# Variants of a minibinder against SpaK

The target is the bacterial SPI-1 type III secretion system chaperone SpaK.

Target sequence: MNIDIAAVLRQSLLLSGVNEKLLEDFDGHSTIALDFEDDVSICIDVIDEDVWIWNGVADENANLVSQRGALLLEKLMQGCAFARGGQLMLSTQDGEIVLKGMIHPEFLQSPERFIEALNEFYASVKDMRKSLQ

Starting binder sequence: RRRRRIRIRVEVEEVEGPDGERSYYIRIRFYRVDEETGEEEEVAVLEFETPYDPEEVFRFVYEILLEELGFSPFQAPIVVWLLAIKMQ

Folding the sequences together gives this model.
Amino acid sequence: MNIDIAAVLRQSLLLSGVNEKLLEDFDGHSTIALDFEDDVSICIDVIDEDVWIWNGVADENANLVSQRGALLLEKLMQGCAFARGGQLMLSTQDGEIVLKGMIHPEFLQSPERFIEALNEFYASVKDMRKSLQ
Amino acid sequence: RRRRRIRIRVEVEEVEGPDGERSYYIRIRFYRVDEETGEEEEVAVLEFETPYDPEEVFRFVYEILLEELGFSPFQAPIVVWLLAIKMQ
């Protein structure tokens, strides 16, 4: 059954644009960007076997952290079960406020667990972005 | 960071097969993103049509990513995850 299915799907599979130099970018050193909505990308870095996820949730400006710091801290203190350390992190990178976390190894044990982490992070990004509008 | 960025876009269309059965037309596009200019270059496309249910499609795509495209076992689920969202 599965062998017949795979053979059929391979016959219909169209691979184009692929070359070996470009595939080197897929070897765990590149950031993988996933688009969920206009302007919303979830970025994933794999460093050794650690999986980091992040999103630039706002442009940094002179007043954002000073005016919204209590809100931001409150959001982080809600915790995050899929994140190693139990919560997500905020940092400033290249003029953006970045929400990020390292996925706890428990969530790297199966595709189902990994998908749970991604769904939860996506929800956290949307919530953070909405709160910072 | 000086990491290269690969953008992945998934398109799924539910279509009616020749005998009235449901099929999925799936296209997964991979782009290299220039971190300095933001320009995107399409570097791979996976396209296929399948009458199979989503779980069998997920397993097939996962295996292709690992075996044919050289994704790591930590990267391949990312693509499958995006496909799963699009197939809902």
């Amino acid at each position: 059954m599965n062998i017949d299915i795979a053979a059929v799907l391979r016959q219909s599979l169209l691979l184009s644009g692929v070359n070996e130099k470009l595939l080197e970018d897929f070897d765990g050193h590149s950031t993988i960007a996933l688009d969920f909505e206009d302007d919303v990308s979830i970025c994933i870095d794999v460093i050794d076997e650690d999986v980091w996820i992040w999103n630039g949730v706002a442009d940094e400006n002179a007043n954002l952290v000073s005016q919204r710091g209590a809100l931001l801290l409150e959001k982080l203190m809600q915790g995050c079960a899929f994140a190693r350390g139990g919560q997500l992190m905020l940092s400033t990178q290249d003029g953006e406020i970045v929400l990020k976390g390292m996925i706890h190894p428990e969530f790297l044990q199966s595709p189902e667990r990994f998908i749970e982490a991604l769904n939860e992070f996506y929800a956290s990004v949307k919530d953070m972005r909405k709160s910072l509008q | 960071r000086r990491r290269r960025r690969i953008r992945i876009r998934v398109e799924v269309e539910e279509v009616e097969g020749p005998d009235g059965e449901r099929s999925y037309y799936i296209r997964i596009r991979f782009y290299r993103v220039d971190e300095e200019t933001g320009e995107e270059e399409e570097v791979a496309v996976l396209e296929f049509e399948t009458p199979y249910d989503p779980e069998e499609v997920f397993r097939f795509v996962y295996e292709i990513l690992l075996e044919e495209l050289g994704f790591s076992p930590f990267q391949a689920p990312i693509v499958v995850w995006l496909l799963a969202i699009k197939m809902q």

All structures, and all judgments of whether a mutation strengthens, weakens or maintains binding, are computed rather than measured.

## 1. R32K, F48H, Y52R

In the starting binder, Arg32 forms a salt bridge with target Asp25, Phe48 rests on target Leu13, and Tyr52 lies against target Ile5 and Leu9. The variant scores below the start, which remains the incumbent. No reliable pose emerges, but placing polar side chains against these aliphatic residues plausibly contributes.

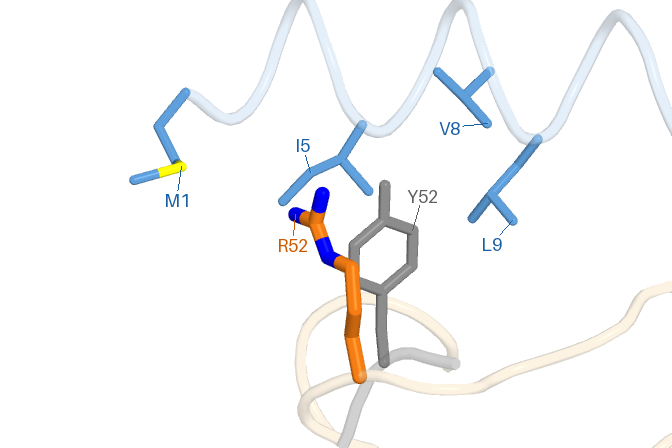
Y52R overlaid on the starting pose near target Met1, Ile5, Val8 and Leu9, with the old side chain gray, the new one orange and target residues blue. Only one of the repeated predictions is pictured each time, with dashes for its possible hydrogen bonds; the description keeps to bonds found in a majority of the models.

## 2. E49D

Binder Glu49, in the third strand, only grazes target Leu9 and Ser12. Predicted binding is essentially unchanged, and the incumbent stays. Asp49 finds no lasting partner, suggesting that the longer side chain contributes little.

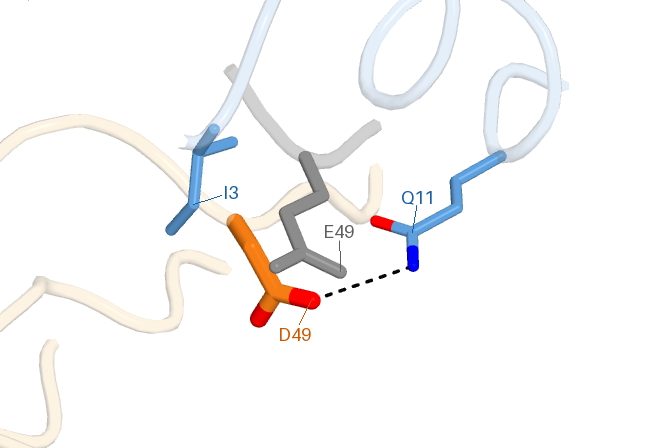
E49D with target Ile3 and Gln11.

## 3. I6G, F30I, A44V

Binder Ile6 contacts target Asp25, Phe26 and Ser30 while pairing its backbone with target Thr31 and Ala33. Binder Phe30 also meets target Phe26, and Ala44 skims target residues 16–18. The combination is computed to be strongly unfavorable and is discarded. The pose is uncertain; glycine may loosen the pairing strand just as an aromatic contact is removed.

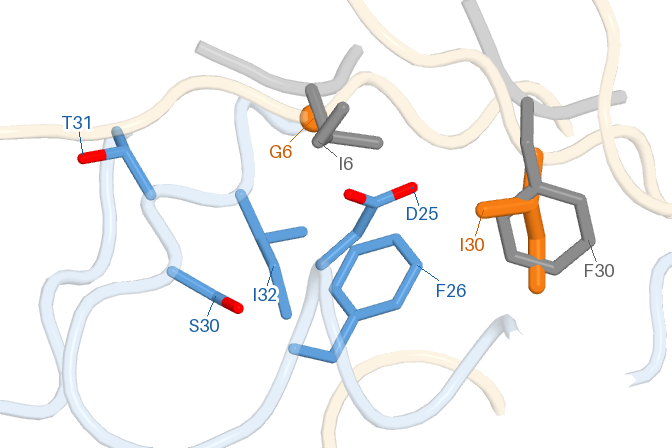
I6G and F30I with target Asp25, Phe26, Ser30, Thr31 and Ile32.

## 4. E47F, E56Q, F60S, I78Y

Binder Glu47 pairs with the backbone of target Leu14, Glu56 brushes target Ile5, and Phe60 covers target Ala6, Leu9 and Arg10. Ile78, on the second helix, sits against target Leu34, Ile44 and Phe114. This variant is expected to be a weaker binder and is dropped. Without a dependable pose, crowding of the hydrophobic pocket by Tyr78 is only one candidate explanation.

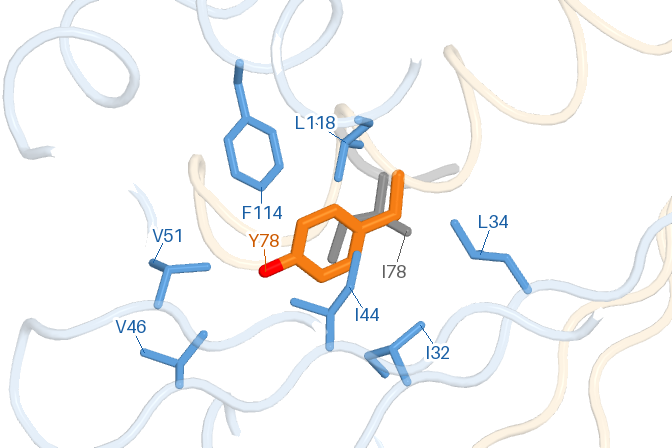
I78Y among target Ile32, Leu34, Ile44, Phe114 and Leu118.

## 5. R5I, F60I, W81F

Binder Arg5 lies over target Thr31 and Ala33, Phe60 over target Ala6, Leu9 and Arg10, and Trp81 against target Phe36, Ile115, Leu118 and Asn119. The variant scores level with the incumbent and is not retained. Phe81 trades target Ile115 for Tyr122, while binder Ile5 makes only light contact and Ile60 disengages. Gains and losses may cancel.

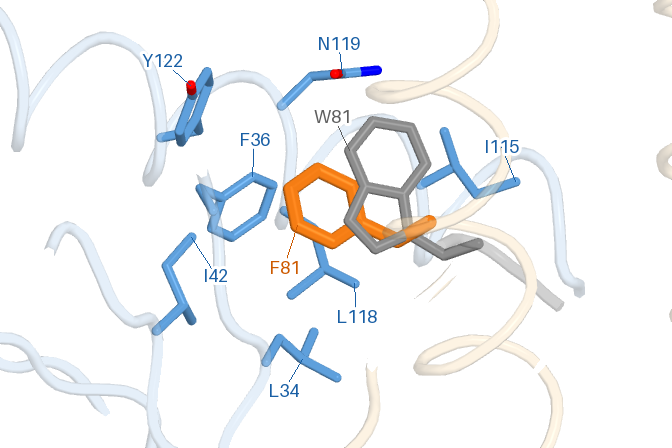
W81F with target Phe36, Ile115, Leu118, Asn119 and Tyr122.

## 6. R3N, F60L, F74Q

Binder Arg3 hydrogen-bonds to the backbone of target His29 and Val46 and forms a salt bridge with target Asp45. Phe60 covers the target's Leu9 region, and Phe74 touches target Glu49 and Leu108. These mutations are predicted to diminish binding and are rejected. The placement is unreliable, although asparagine lacks arginine's reach and charge, and glutamine gives up nonpolar surface.

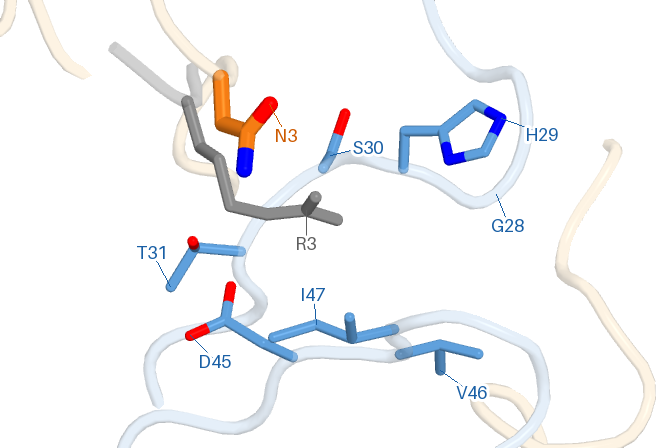
R3N with target His29, Ser30, Asp45 and Val46.

## 7. A44R, E47A, I78N

Binder Ala44 skims target residues 16–18, Glu47 runs alongside target Leu14, and Ile78 occupies the pocket at target Leu34, Ile44 and Phe114. The variant scores below the incumbent, which stands. No pose is well defined, but burying a polar asparagine in that pocket would probably be costly.

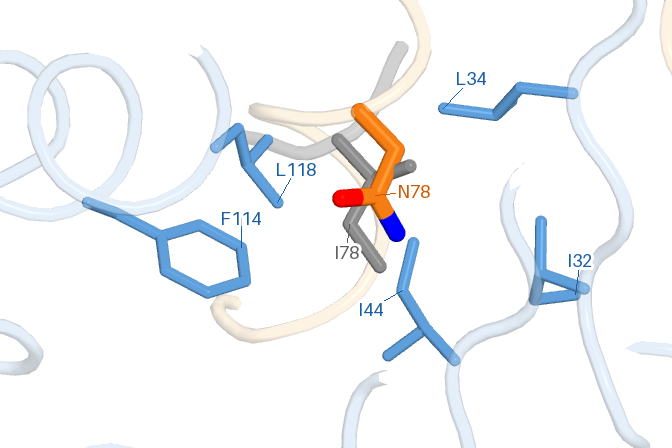
I78N among target Ile32, Leu34, Ile44, Phe114 and Leu118.

## 8. R5M, I6V, E49L

In the first strand, binder Arg5 contacts target Thr31 and Ala33, and Ile6 contacts target Asp25, Phe26 and Ser30. Binder Glu49 is peripheral. The outcome is computed to be neutral, so nothing is carried forward. Met5 keeps its predecessor's partners, Val6 loses only Ser30, and Leu49 hardly engages. The preserved backbone pairing may matter more than these side chains.

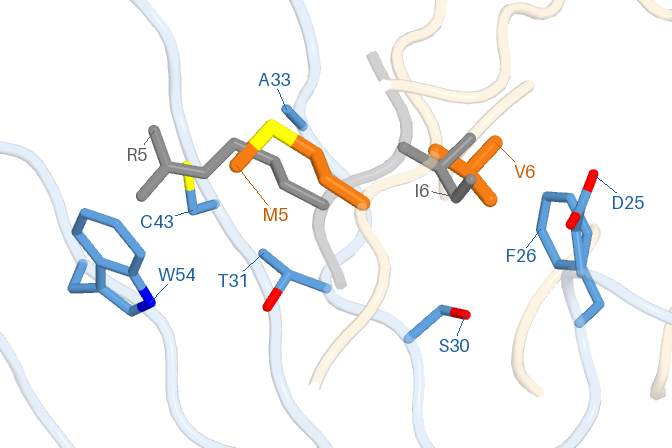
I6V and R5M with target Asp25, Phe26, Ser30, Thr31 and Ala33.

## 9. I6A, E68V, K86E

Binder Ile6 lies against target Asp25, Phe26 and Ser30, Glu68 grazes target Arg10, and Lys86 has no stable partner. The modelled interface improves, and this variant becomes the incumbent. Ala6 keeps the strand pairing, and binder Ile8 now reaches target Phe26, perhaps using the freed space. Glu86 contacts target Phe36 and hydrogen-bonds to the backbone of target Glu37 despite their like charges. Val68 just brushes target Leu15. Individual contributions cannot be separated.

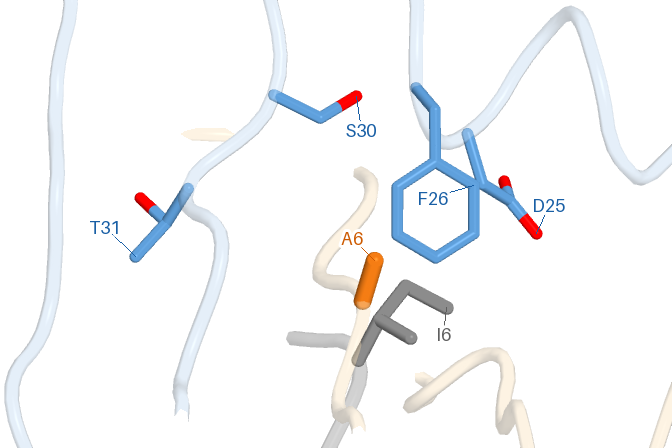
I6A with target Asp25, Phe26, Ser30 and Thr31.

## 10. R5I, E63R, W81F

Binder Arg5 touches target Thr31, and Glu63 forms a salt bridge with target Arg10. Trp81 contacts target Phe36, Ile115 and Leu118 and hydrogen-bonds to target Asn119. The set is predicted to boost binding and is adopted. Ile5 and Arg63 engage little, but Phe81 adds target Leu34, Ile42 and Tyr122, suggesting that the smaller ring seats deeper. Binder Arg3 also regains a salt bridge with target Asp45. R5I and W81F appeared in neutral variant 5, so context evidently matters.

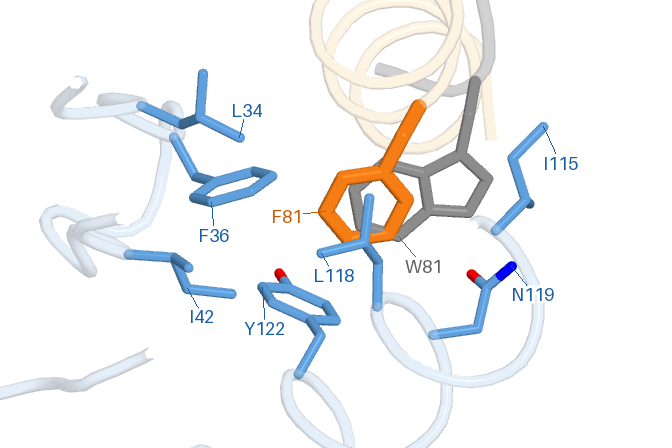
W81F with target Leu34, Phe36, Ile42, Leu118, Asn119 and Tyr122.

## 11. V45L, F48L, Q75E, P77T

Binder Val45 pairs with the backbone of target Ser16, Phe48 rests on target Leu13, Gln75 hydrogen-bonds to the backbone of target Phe26, and Pro77 contacts target Pro111 and Ile115. The variant scores above the incumbent and replaces it. Both leucines preserve the earlier contacts, while Glu75 still touches Phe26 but loses the hydrogen bond. Thr77 adds target Phe114, and binder Val43 gains a backbone bond to target Asn19; either could contribute.

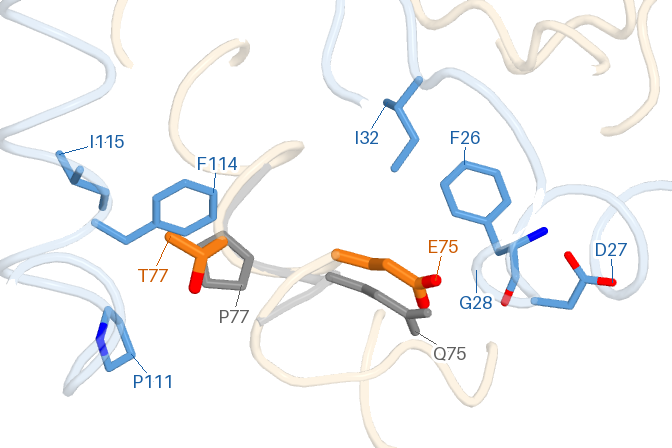
P77T and Q75E with target Phe26, Pro111, Phe114 and Ile115.

## 12. E41R, E49P, F71A, F81L

Binder Glu41 forms a salt bridge with target Lys21, Glu49 now pairs with the backbone of target Ser12, Phe71 covers target Leu22 and Phe26, and Phe81 fills the groove beside target Phe36. The variant is expected to be a much weaker binder and is set aside. No trustworthy pose results. Charge reversal, proline's missing amide hydrogen and the loss of aromatic rings are all plausible causes.

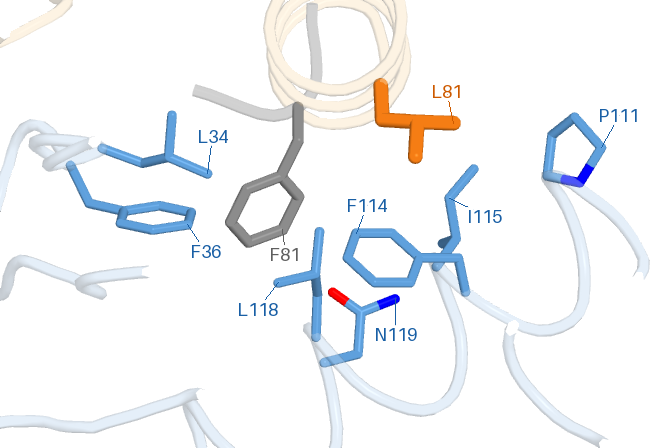
F81L with target Leu34, Phe36, Ile115, Leu118 and Asn119.

## 13. R9I, F60Q, L82R

Binder Arg9 forms a salt bridge with target Asp35, Phe60 now touches target Gln11, and Leu82 contacts target Leu34 and Phe36. The modelled interface deteriorates sharply, leaving the incumbent in place. Ile9 forfeits the salt bridge, and Gln60 shifts to target Ile3. Arg82 hydrogen-bonds to the backbone of target Asp35 but puts bulk and charge against a nonpolar patch, which may outweigh that bond.

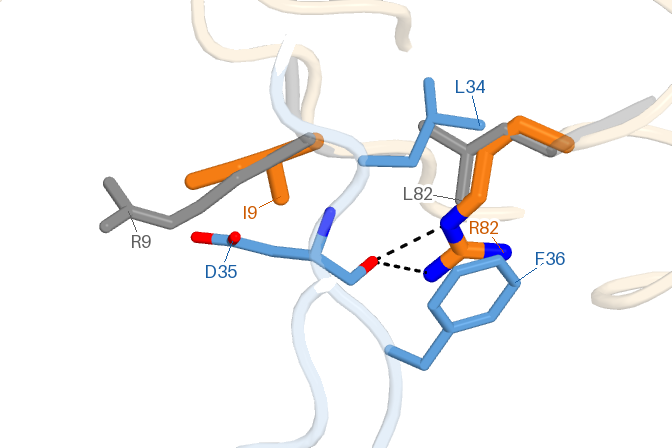
L82R and R9I with target Leu34, Asp35 and Phe36.

## 14. L82A

Binder Leu82, on the second helix, leans on target Leu34 and Phe36. Truncation is computed to be favorable and is kept. Ala82 retains only Leu34, and binder Phe81 loses target Tyr122, so the contacts do not explain the gain. Relief of crowding is possible and would agree with the Arg82 result.

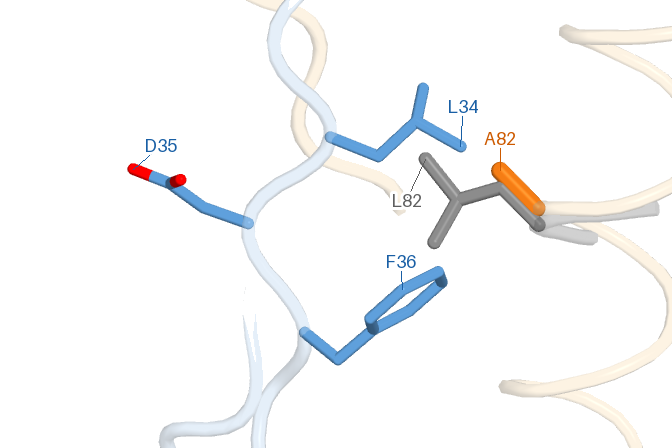
L82A with target Leu34, Asp35 and Phe36.

## 15. E56M

Binder Glu56, on the first helix, has no persistent target contact. The variant scores about the same as the incumbent and is not taken up. Met56 also stays unengaged, so this position probably lies outside the working interface.

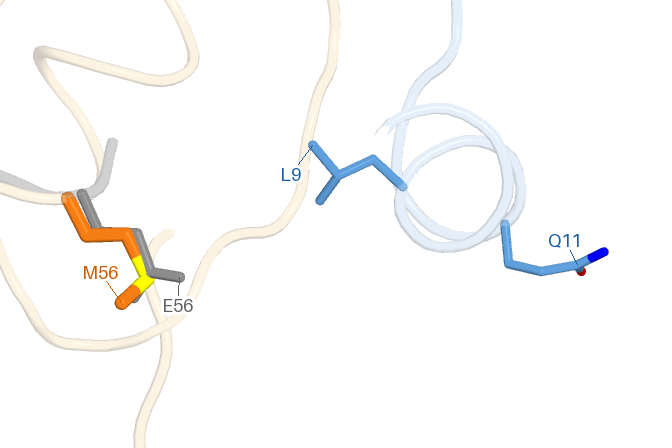
E56M with target Leu9 and Gln11.

## 16. R1M, A44G, I85V

Binder Arg1 grazes target Ile47, Ala44 now sits on target Val18 and Leu22, and Ile85 contacts target Phe36 and Tyr122. Together the mutations are predicted to diminish binding, and the incumbent holds. Met1 is unengaged and Val85 keeps both partners, whereas Gly44 loses the hydrophobic packing. That missing methyl group is a likely, though not isolated, cause.

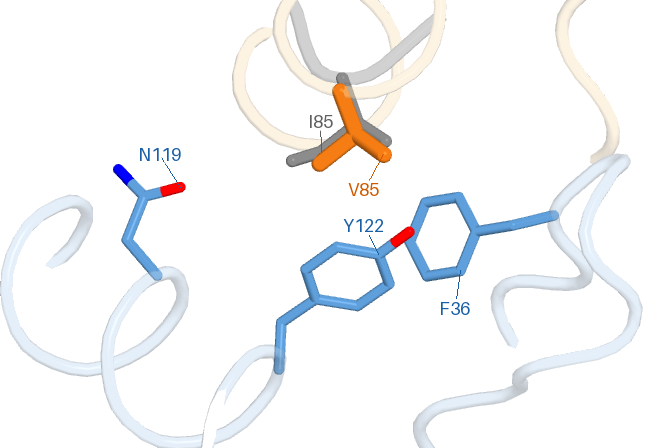
I85V with target Phe36, Asn119 and Tyr122.

## 17. A6I, V43I, F60L

Binder Ala6 contacts target Asp25 and Phe26, Val43 contacts target Lys21 and Leu22, and Phe60 brushes target Gln11. The variant scores below the incumbent and is not adopted. Ile6 gains no partners, Leu60 disengages and Ile43 loses Lys21. Salt bridges from binder Glu41 to target Lys21 and from binder Arg32 to target Glu24 also vanish, suggesting that the added bulk disturbs this region.

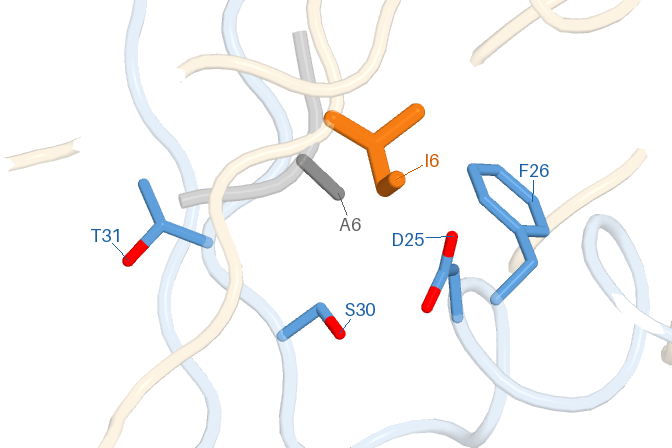
A6I with target Asp25, Phe26, Ser30 and Thr31.

## What the predictions favor

Variant 14 is the best design overall. It scores far above the start, has a confidently predicted interface, and carries the mutations of variants 9, 10, 11 and 14.

Final binder sequence: RRRRIARIRVEVEEVEGPDGERSYYIRIRFYRVDEETGEEEEVALLELETPYDPEEVFRFVYRILLEVLGFSPFEATIVVFALAIEMQ

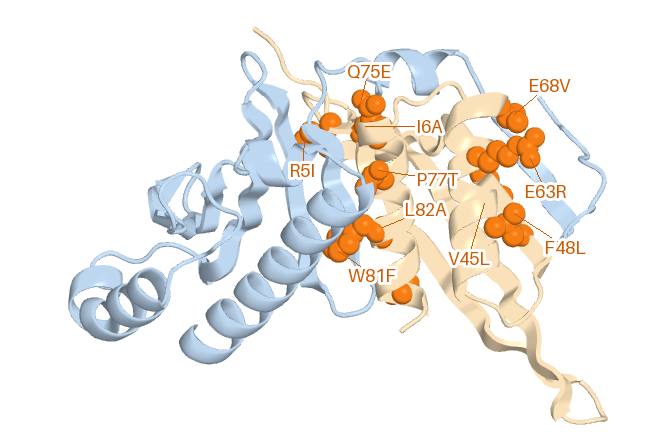
The final complex, with the target pale blue, the binder pale orange and side chains that differ from the start as orange spheres.

The predictions favor a binder that pairs backbones with two target segments: binder residues 4–8 with target 31–35, and binder 45–49 with target 12–16. Alanine suits binder positions 6 and 44, and nonpolar residues at 46 and 48 cover target Leu13 and Leu15. Binder Phe30 and Phe71 enclose target Leu22 and Phe26.

The second helix supplies the main hydrophobic face. Ile78 and Phe81 fill the groove lined by target Leu34, Phe36, Phe114 and Leu118, flanked by Phe74, Thr77, Ile85 and a small Ala82, the only beneficial substitution tested alone. Around the rim, binder arginines 3, 4, 7, 9 and 32 meet target Glu24, Asp25, Asp35 and Asp45, while binder Glu41 meets target Lys21.

The models disfavor glycine or proline in the pairing strands, polar residues at binder position 78, bulk at 82, and removal of the rim salt bridges or interface aromatic rings near target Phe26. Most of these cautions rest on combined mutations and remain inferences.